Q: How does this antibody Fv sit on its target, a C-type lectin domain-containing protein from oysters (Ostreidae)?

Target: MSLLRTFNDSRTFCSSLSPPAYVIEVQSQAENDWLLELTATLCEAPNKYWLNGYDTDNSGTFTWINGQNQTTYTNWHTGQPDDFYGIGSEKCIVSSTGFEGVWVDIQCTESRPVVCERNV

Starting design: VH: QVQLQQSGPRLVRPSQTLSLTCAISGDSISKFLVAWNWIRQSPSRGLEWLGYTNVGLVQYNDYAVSVKSRITVNPDTSRNQFTLQLNSVTPEDTALYYCARDEDFSYFAYWGQGTLVTVSS VL: QSALTQPASVSGSPGQSITISCTGTSSDVGYYGAVSWYQQHPDKAPKVLLYYVDKSSSGVSSRFSGSKSGNTASLTISGLQAEDQADYHCSSRSEDNKTVFGGGTKLTVL

Predicted starting complex, target first:
């Protein structure tokens, strides 16, 4: 159903929509619940979805690319982010919806589905 | 304290359905960040994960590829229990069956007492 | 065959330290980084010893410790005692959210 894209292709895809959107940013439990409910009906559910967070300075600290307020909400799987493939190689985040939306850092070049959202 | 109590028949004929129940006490089946699993053990295969159900906000299920076509794990929130159904069993399904609660989708902190199921004519 | 490789058996004398290895692929061990270890005595259900690689479960002796390097996790039992004679299993969560187990290791205390 959903096409699989790298993180950068997913950003391009969301921004190309009419009206433009951006990759989902999960900044609260309510947004996590929304993602889980939205994706539960998809034929590929459960899955791992790109989040619009990025490790901009290779510190292991992730920030939201589009969000103007950076909240303290996180939903990391225990032991994440771990940058498994080396320092800076796992700069991107997915939400694992089969595990109640826990976050895992992965290589931005992996191919994953995306949910796009818009500011109202 | 969380306890898992298993029940179900111990002898099943080939081609029939194996059905087991795991009753949960001390916590709710709908607790967030846990999953309710079936795991079996045999001398030839050791511990083998079969599948889970998770009944947090939405229900998800997943199963081991080896049994995916034959297995169903069903939650029953009103009775605070979950079941295993394994269809079309063969003698190779003879094993000691455990239910277990998965913590944080990472490890199994609570196990049932085990049920030895024999599949034979 | 098991997704995680453990030695079939290990042995040691009382007071010694022994180490049991558990090796898998990056998708089986490295993705979530969450390895757990279980002790199983005869006719008993497995009991979790360690989780998240190196965290001790409640009531577990500090003689049990864990580590991970790359795709290999290790359980070390120091000060080996007769009651440590049991089967030991490792487990992990794979990239596709499935649970994998090692084949198990029988520890004999000499």
């Amino acid at each position: 159903m959903s096409l699989l894209r790298t993180f950068n292709d997913s950003r391009t895809f969301c921004s190309s929509l009419s009206p433009p959107a951006y990759v989902i940013e999960v900044q609260s439990q309510a947004e996590n619940d929304w993602l889980l409910e939205l994706t539960a009906t998809l034929c590929e559910a459960p899955n791992k979805y790109w989040l619009n967070g990025y490790d901009t300075d290779n510190s292991g600290t992730f920030t939201w690319i589009n969000g103007q307020n950076q909240t303290t909400y996180t939903n990391w799987h225990t032991g994440q982010p771990d940058d498994f493939y080396g320092i800076g190689s796992e700069k991107c985040i997915v939400s694992s919806t089969g595990f109640e939306g826990v976050w895992v850092d992965i290589q931005c070049t992996e191919s994953r589905p995306v949910v796009c959202e818009r500011n109202v | 304290q969380v306890q898992l109590q298993q029940s179900g028949p111990r002898l099943v004929r080939p081609s029939q359905t194996l059905s087991l129940t795991c009753a949960i006490s001390g916590d709710s089946i709908s607790k967030f960040l846990v999953a309710w699993n079936w795991i079996r053990q045999s001398p030839s295969r050791g511990l083998e994960w079969l599948g889970y159900t998770n009944v947090g906000l939405v229900q998800y299920n997943d199963y081991a590829v080896s049994v995916k076509s034959r297995i169903t794990v069903n939650p029953d929130t009103s009775r605070n229990q979950f079941t295993l159904q394994l269809n079309s069993v063969t003698p190779e399904d003879t094993a000691l069956y455990y239910c277990a609660r998965d913590e944080d989708f990472s490890y199994f902190a609570y196990w049932g007492q085990g049920t030895l199921v024999t599949v034979s004519s | 065959q098991s997704a995680l490789t453990q030695p079939a058996s290990v042995s040691g004398s009382p007071g010694q330290s022994i180490t049991i290895s558990c090796t898998g692929t990056s998708s089986d061990v490295g993705y979530y980084g969450a390895v757990s270890w279980y002790q199983q005595h005869p006719d008993k259900a497995p009991k979790v010893l360690l989780y998240y690689v190196d965290k001790s479960s409640s009531g577990v002796s500090s003689r049990f410790s864990g580590s991970k390097s790359g795709n290999t996790a290790s359980l070390t039992i120091s000060g080996l005692q007769a009651e440590d004679q049991a089967d030991y299993h490792c487990s992990s969560r794979s990239e596709d959210n499935k649970t994998v187990f090692g084949g198990g290791t029988k520890l004999t205390v000499l």

A: The structures and outcomes here are computed rather than measured, with each effect resting on a model's assessment of the predicted interface. Binder residues are marked VH or VL, and numbering runs sequentially along each chain.

The Fv gathers around a target loop carrying G98, F99 and E100. VH L33 and VH N54 hydrogen-bond to E100, while VH Y52, VH F105, VL Y32 and VL N97 surround F99. To one side, CDR-H2 rests on the target helix spanning D33 to A40. To the other, VL reaches target K48 and V104.

Q: What happens with VL Y32→V and VL G33→L?

A: Computed binding goes down sharply, so the start remains the reference. VL Y32 lies against target H77, F99 and V104 and hydrogen-bonds to S96, while VL G33 only grazes Q80 and D82. The candidate has no reliable predicted placement. Losing the ring or crowding the glycine site could each be responsible.

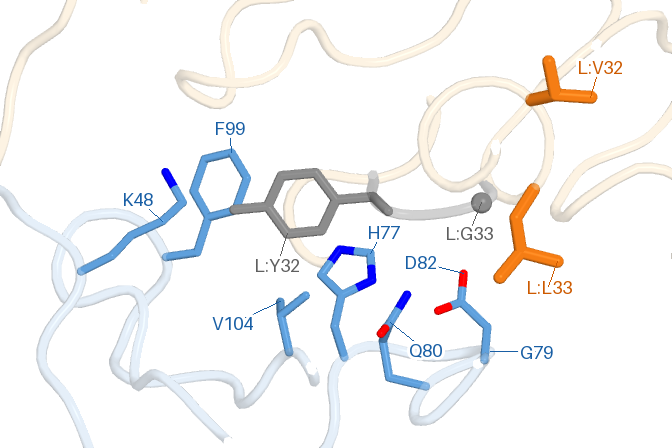
VL Y32→V and VL G33→L are overlaid on the reference pose near target H77, Q80 and F99, with old side chains gray, new ones orange and target residues blue. Only one of the repeated predictions is pictured each time, with dashes for its possible hydrogen bonds; some don't hold up in repeat predictions, and the text doesn't count them.

Q: What about VL R93→L?

A: It ranks far higher and becomes the reference. The arginine in CDR-L3 has no consistent target partner, whereas leucine settles against target F99. A nonpolar side chain probably suits that ring better than a charged one. Elsewhere, hydrogen bonds form from VH D104 to target T78 and from VL Y32 to K48, while VH F105 loses its backbone bond to H77 and VL Y31 leaves K48 and V104.

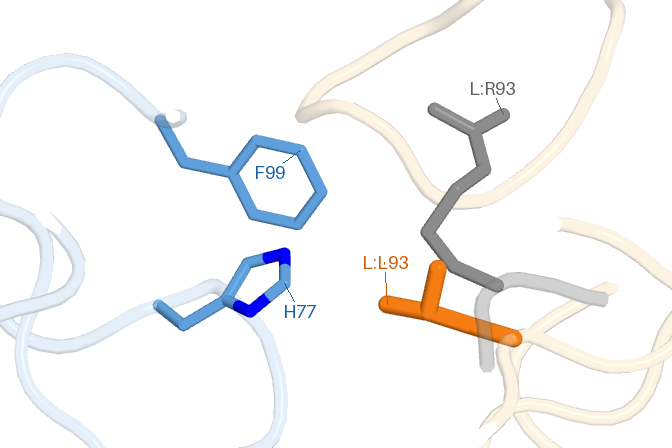
VL R93→L is shown with target H77 and F99.

Q: How does VL N97→D fare?

A: Computed binding is about level, and the edit is not kept. A hydrogen bond to target K48 becomes a salt bridge, and contact with F99 persists. The charge pairing may only just repay the cost of taking aspartate out of water.

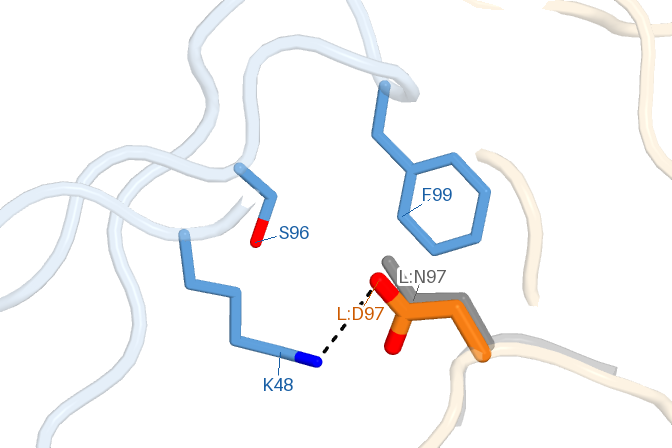
VL N97→D is shown with target K48, S96 and F99.

Q: And VH Y60→R with VH F105→W?

A: This candidate is expected to be a much weaker binder. VH Y60 spreads across target A45, P46, T97 and G98, but arginine only touches G98 and bonds to the T97 backbone. The tryptophan still meets F99 and E100, though VH Y52 and VH L33 lose their packing there. Either edit could be disturbing the fit around this loop.

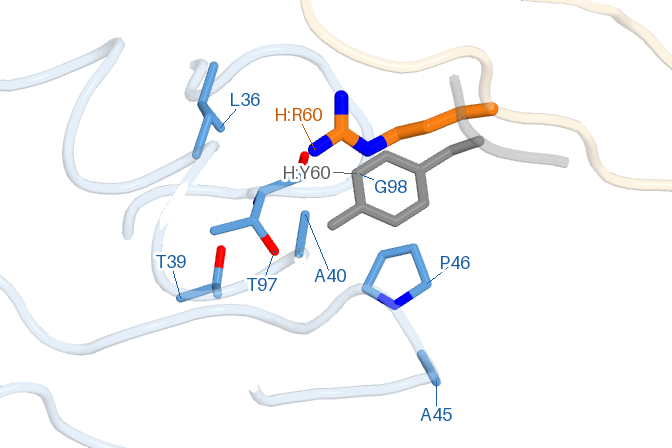
VH Y60→R is shown with target A45, P46, T97 and G98.

Q: What if VH Y60→R comes with VH F105→P?

A: That ranks far lower too, with no dependable pose to interpret. Both edits remove aromatic rings that rest on the central target loop, and proline may also bend CDR-H3 differently.

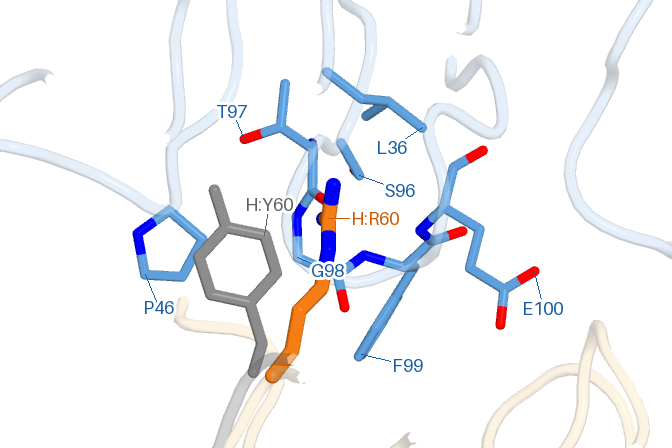
VH Y60→R is overlaid on the reference pose near target P46, T97 and G98.

Q: What do VH V34→I and VL G30→P do?

A: They send computed binding down steeply. In the reference, VH V34 only brushes target E100 and VL G30 only brushes F84, so direct contacts do not explain it. The candidate's placement is uncertain, and altered loop shape is one possible cause.

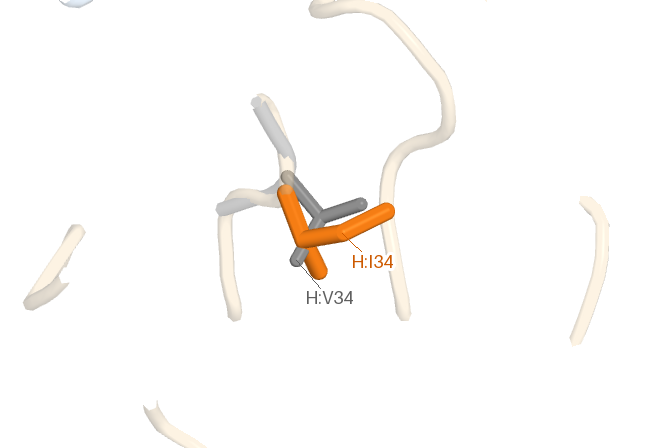
VH V34→I is overlaid on the reference pose, with no target residue close enough to draw.

Q: How about VH V58→L with VL Y32→T?

A: The pair ranks lower. VH L58 touches target L36 and E37, where valine touches A40. VL T32 gives up the tyrosine's hydrogen bonds to K48 and Q80 and its packing on V104, and merely skims D82 and Y85. Threonine looks too short for this site, although the two edits are not separated.

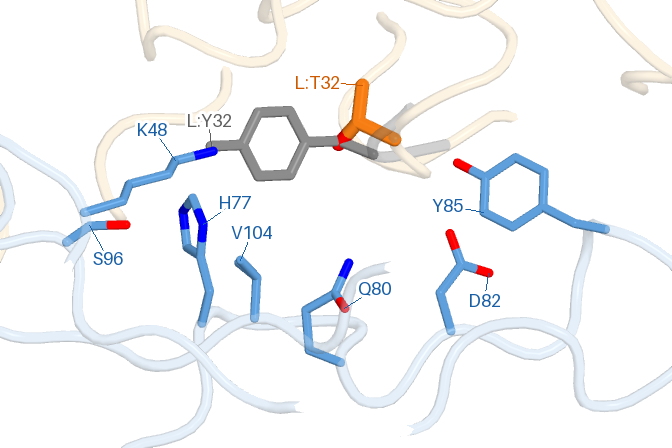
VL Y32→T is shown with target K48, Q80, D82, Y85 and V104.

Q: What follows from VH Y52→H and VH N54→R?

A: A much weaker binder is expected. The edits replace a ring resting on target F99 and an amide bonded to E100. Arginine might seem a natural partner for glutamate, but no trustworthy pose emerges to support that pairing.

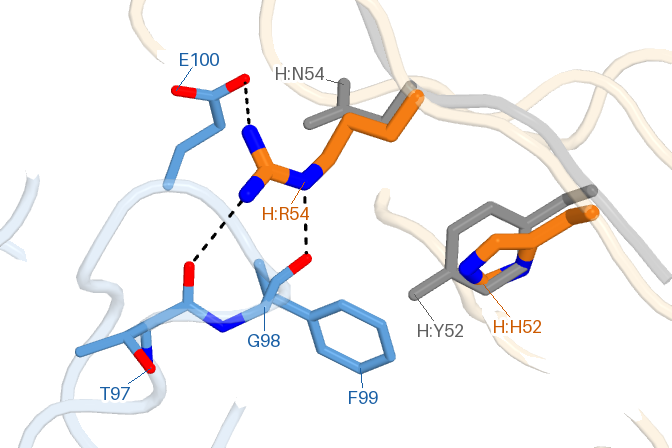
VH Y52→H and VH N54→R are shown with target G98, F99 and E100.

Q: And VH Y60→R with VH D104→R?

A: Computed binding falls a long way. VH R60 again loses target A45 and P46, while VH R104 trades the aspartate's bonds to H77 and T78 for bonds to N75 and the W76 backbone. Large losses with each of these different partner edits cast suspicion on VH R60, though it never appears alone.

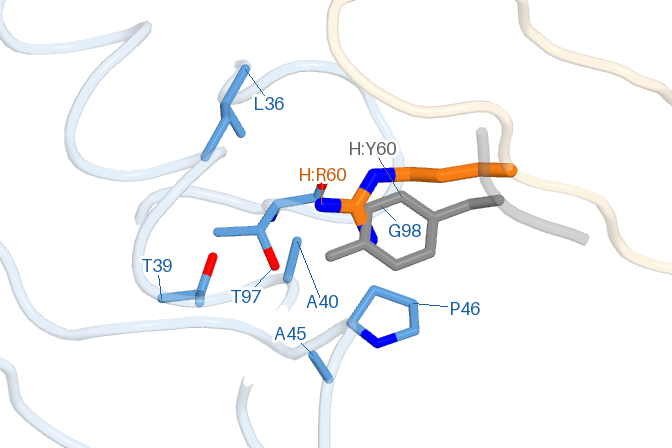
VH Y60→R is shown beside target A45, P46, T97 and G98.

Q: What about VH F32→R with VL N97→D?

A: Computed binding goes up, and both edits enter the reference. VH R32 makes a salt bridge with target E100, which phenylalanine simply lies against. VL D97 pairs with K48, bonds to S96 and stays beside F99. Since the aspartate alone changes little, the gain probably comes from the arginine or from the combination.

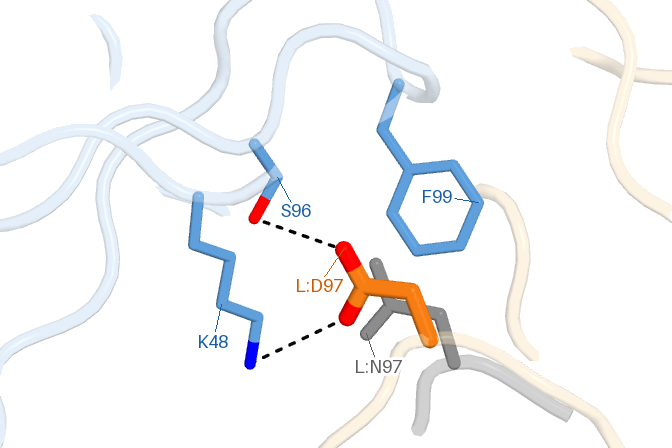
VL N97→D is shown beside target K48, S96 and F99.

Q: How do VH L57→V and VL Y32→F compare with that?

A: This candidate is expected to be a stronger binder and takes over as the reference. VH V57 keeps target D33 and E37 and adds L36 on the helix. VL F32, lacking the hydroxyl, loses the bond to K48 but nestles against H77 and Q80 as well as V104. Better packing at either site may outweigh that loss, along with VL E95's lost links to K48 and R112.

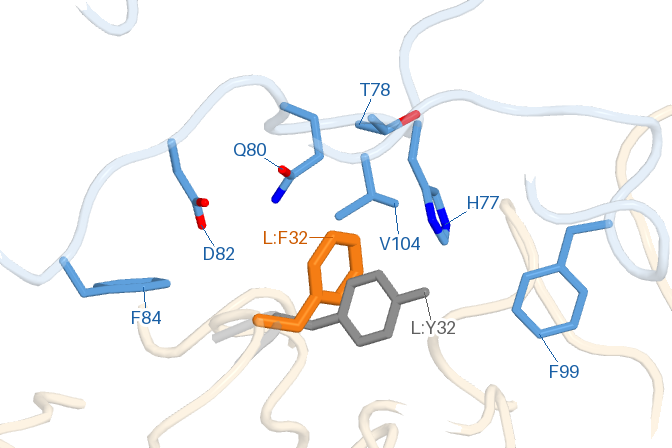
VL Y32→F is shown with target H77, Q80 and V104.

Q: What does VL D97→Y do?

A: It ranks lower, so aspartate stays. Tyrosine lies against target K48 and F99 but forfeits the K48 salt bridge and the S96 hydrogen bond, and VL F32 slips off Q80. A small polar partner seems to suit this spot better than a ring.

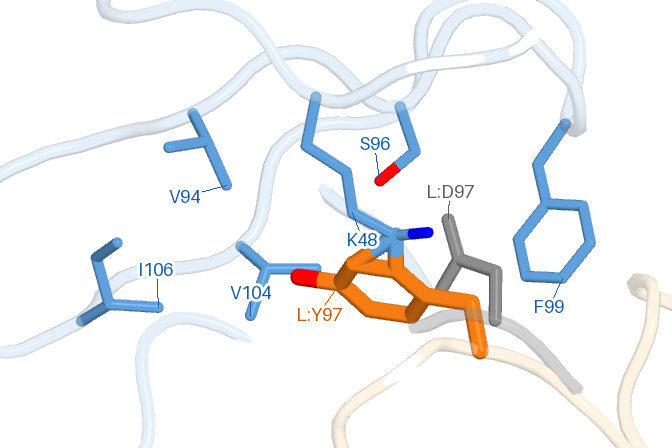
VL D97→Y is shown with target K48, S96 and F99.

Q: How do VH N54→R and VH F105→P fare together?

A: The candidate ranks far lower. VH R54 lies along target G98, F99 and E100 and bonds to the G98 backbone, but it loses the asparagine's hydrogen bond to E100 and forms no salt bridge in its place. VH P105 keeps F99 and exchanges E100 for H77. Nearby, VH Y52 loses its bond to G98 and VH Y60 comes away from L36. The long arginine may be displacing CDR-H2, though the proline could also contribute.

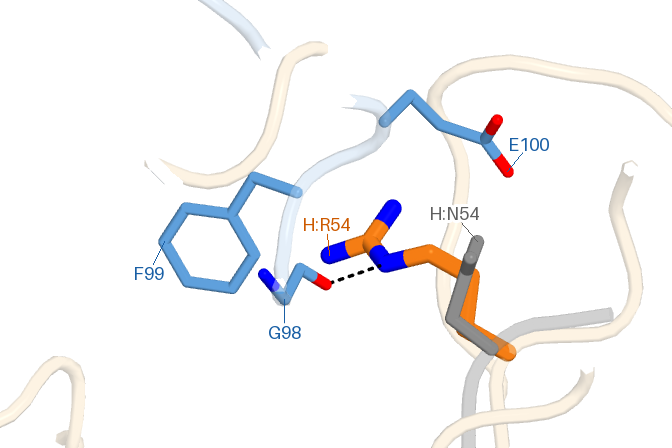
VH N54→R is shown with target G98, F99 and E100.

Q: And VL F32→Y together with VL D97→Y?

A: Computed binding drops heavily. VL Y32 regains its bond to target K48 but leaves H77 and Q80. VL Y97 spreads widely and bonds to the backbone of target N47, T97 and G98, yet has no salt bridge, so broader contact need not mean a higher rank. The fall exceeds that for VL D97→Y alone, suggesting that phenylalanine is preferable at VL 32, at least in this setting.

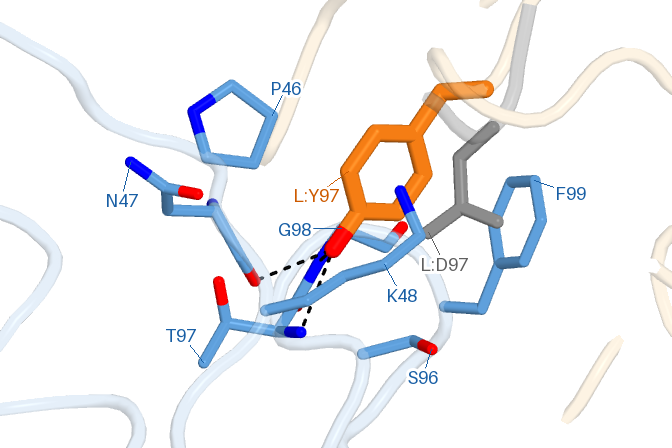
VL D97→Y is shown with target N47, K48, T97, G98 and F99.

Q: What about VH F105→W with VL E95→D?

A: A weaker binder is expected. VH W105 keeps target F99 and E100 and adds a backbone hydrogen bond to H77. VL E95 sits near the like-charged E110, while the shorter aspartate has no lasting target contact. Neither local change obviously explains the decline, but VH V58 and VH Y60 both lose hold of target L36, so a looser fit on the helix may be the cost.

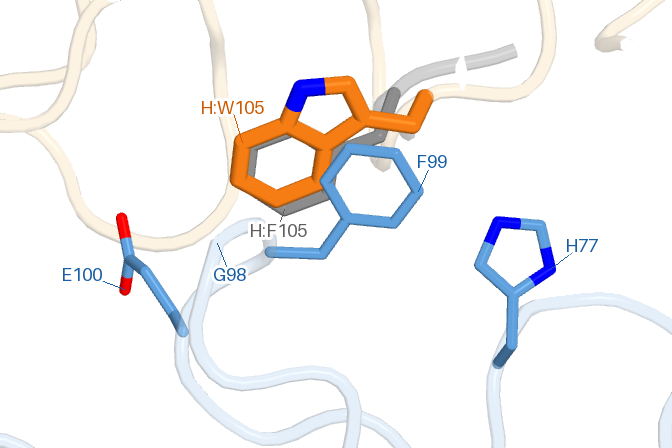
VH F105→W is shown with target H77, F99 and E100.

Q: What does VH N54→F do?

A: Computed binding goes down sharply, and the reference stands. Asparagine hydrogen-bonds to target E100, which a phenylalanine side chain cannot do, and the candidate cannot be placed with any certainty. A bulky nonpolar ring probably fits poorly beside that carboxylate.

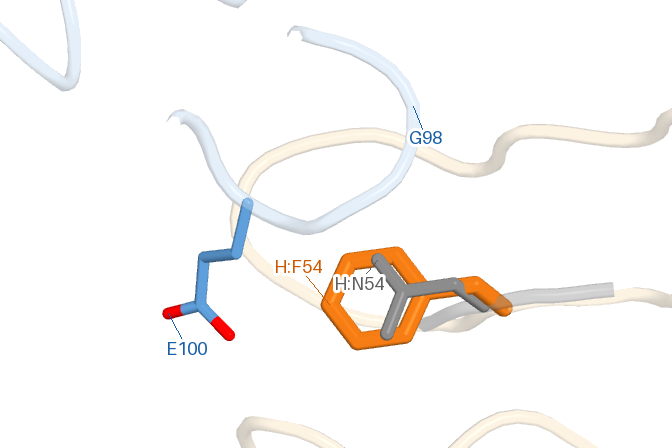
VH N54→F is shown with target G98 and E100.

Q: Which design ranks highest overall?

A: The one carrying VH F32→R, VH L57→V, VL Y32→F, VL R93→L and VL N97→D. It ranks far higher than the start, and its interface is predicted with confidence.

Final design: VH: QVQLQQSGPRLVRPSQTLSLTCAISGDSISKRLVAWNWIRQSPSRGLEWLGYTNVGVVQYNDYAVSVKSRITVNPDTSRNQFTLQLNSVTPEDTALYYCARDEDFSYFAYWGQGTLVTVSS VL: QSALTQPASVSGSPGQSITISCTGTSSDVGYFGAVSWYQQHPDKAPKVLLYYVDKSSSGVSSRFSGSKSGNTASLTISGLQAEDQADYHCSSLSEDDKTVFGGGTKLTVL

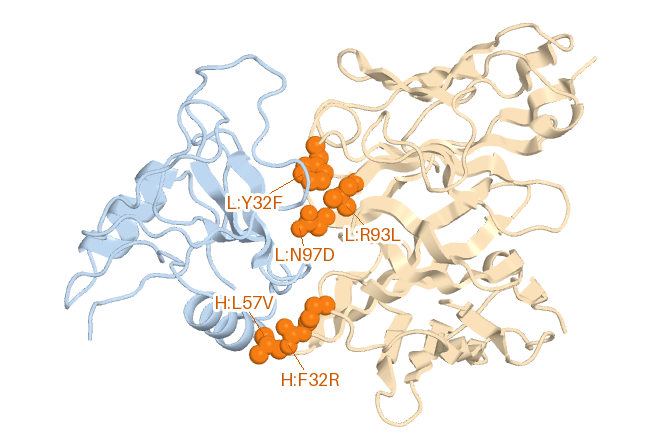
The whole final complex is shown with the target pale blue, the binder pale orange and the side chains that differ from the start as orange spheres.

Q: What does this target want from a binder?

A: The predictions favor nonpolar and aromatic side chains around target F99. VL L93 has the clearest support, and VH Y52 and VH F105 complete the enclosure. Beside target E100 they favor a compact hydrogen-bonding residue, VH N54, along with VH R32, although in the final model that arginine only lies against E100, without the salt bridge. Opposite target K48 and S96, VL 97 is best kept small and polar, as aspartate or asparagine.

On the flanks, the favored designs hold an aromatic ring at VL 32, probably best as phenylalanine, against target H77, Q80 and V104. Valines at VH 57 and VH 58 rest on the helix, and VH Y60 spans from there to target P46, T97 and G98. These preferences come from paired edits, so they are less certain.

The predictions argue against bulky side chains at VH 54, tyrosine at VL 97 and arginine at VL 93. More tentatively, they disfavor arginine at VH 60, short side chains at VL 32, tryptophan at VH 105, and proline at VH 105 or VL 30.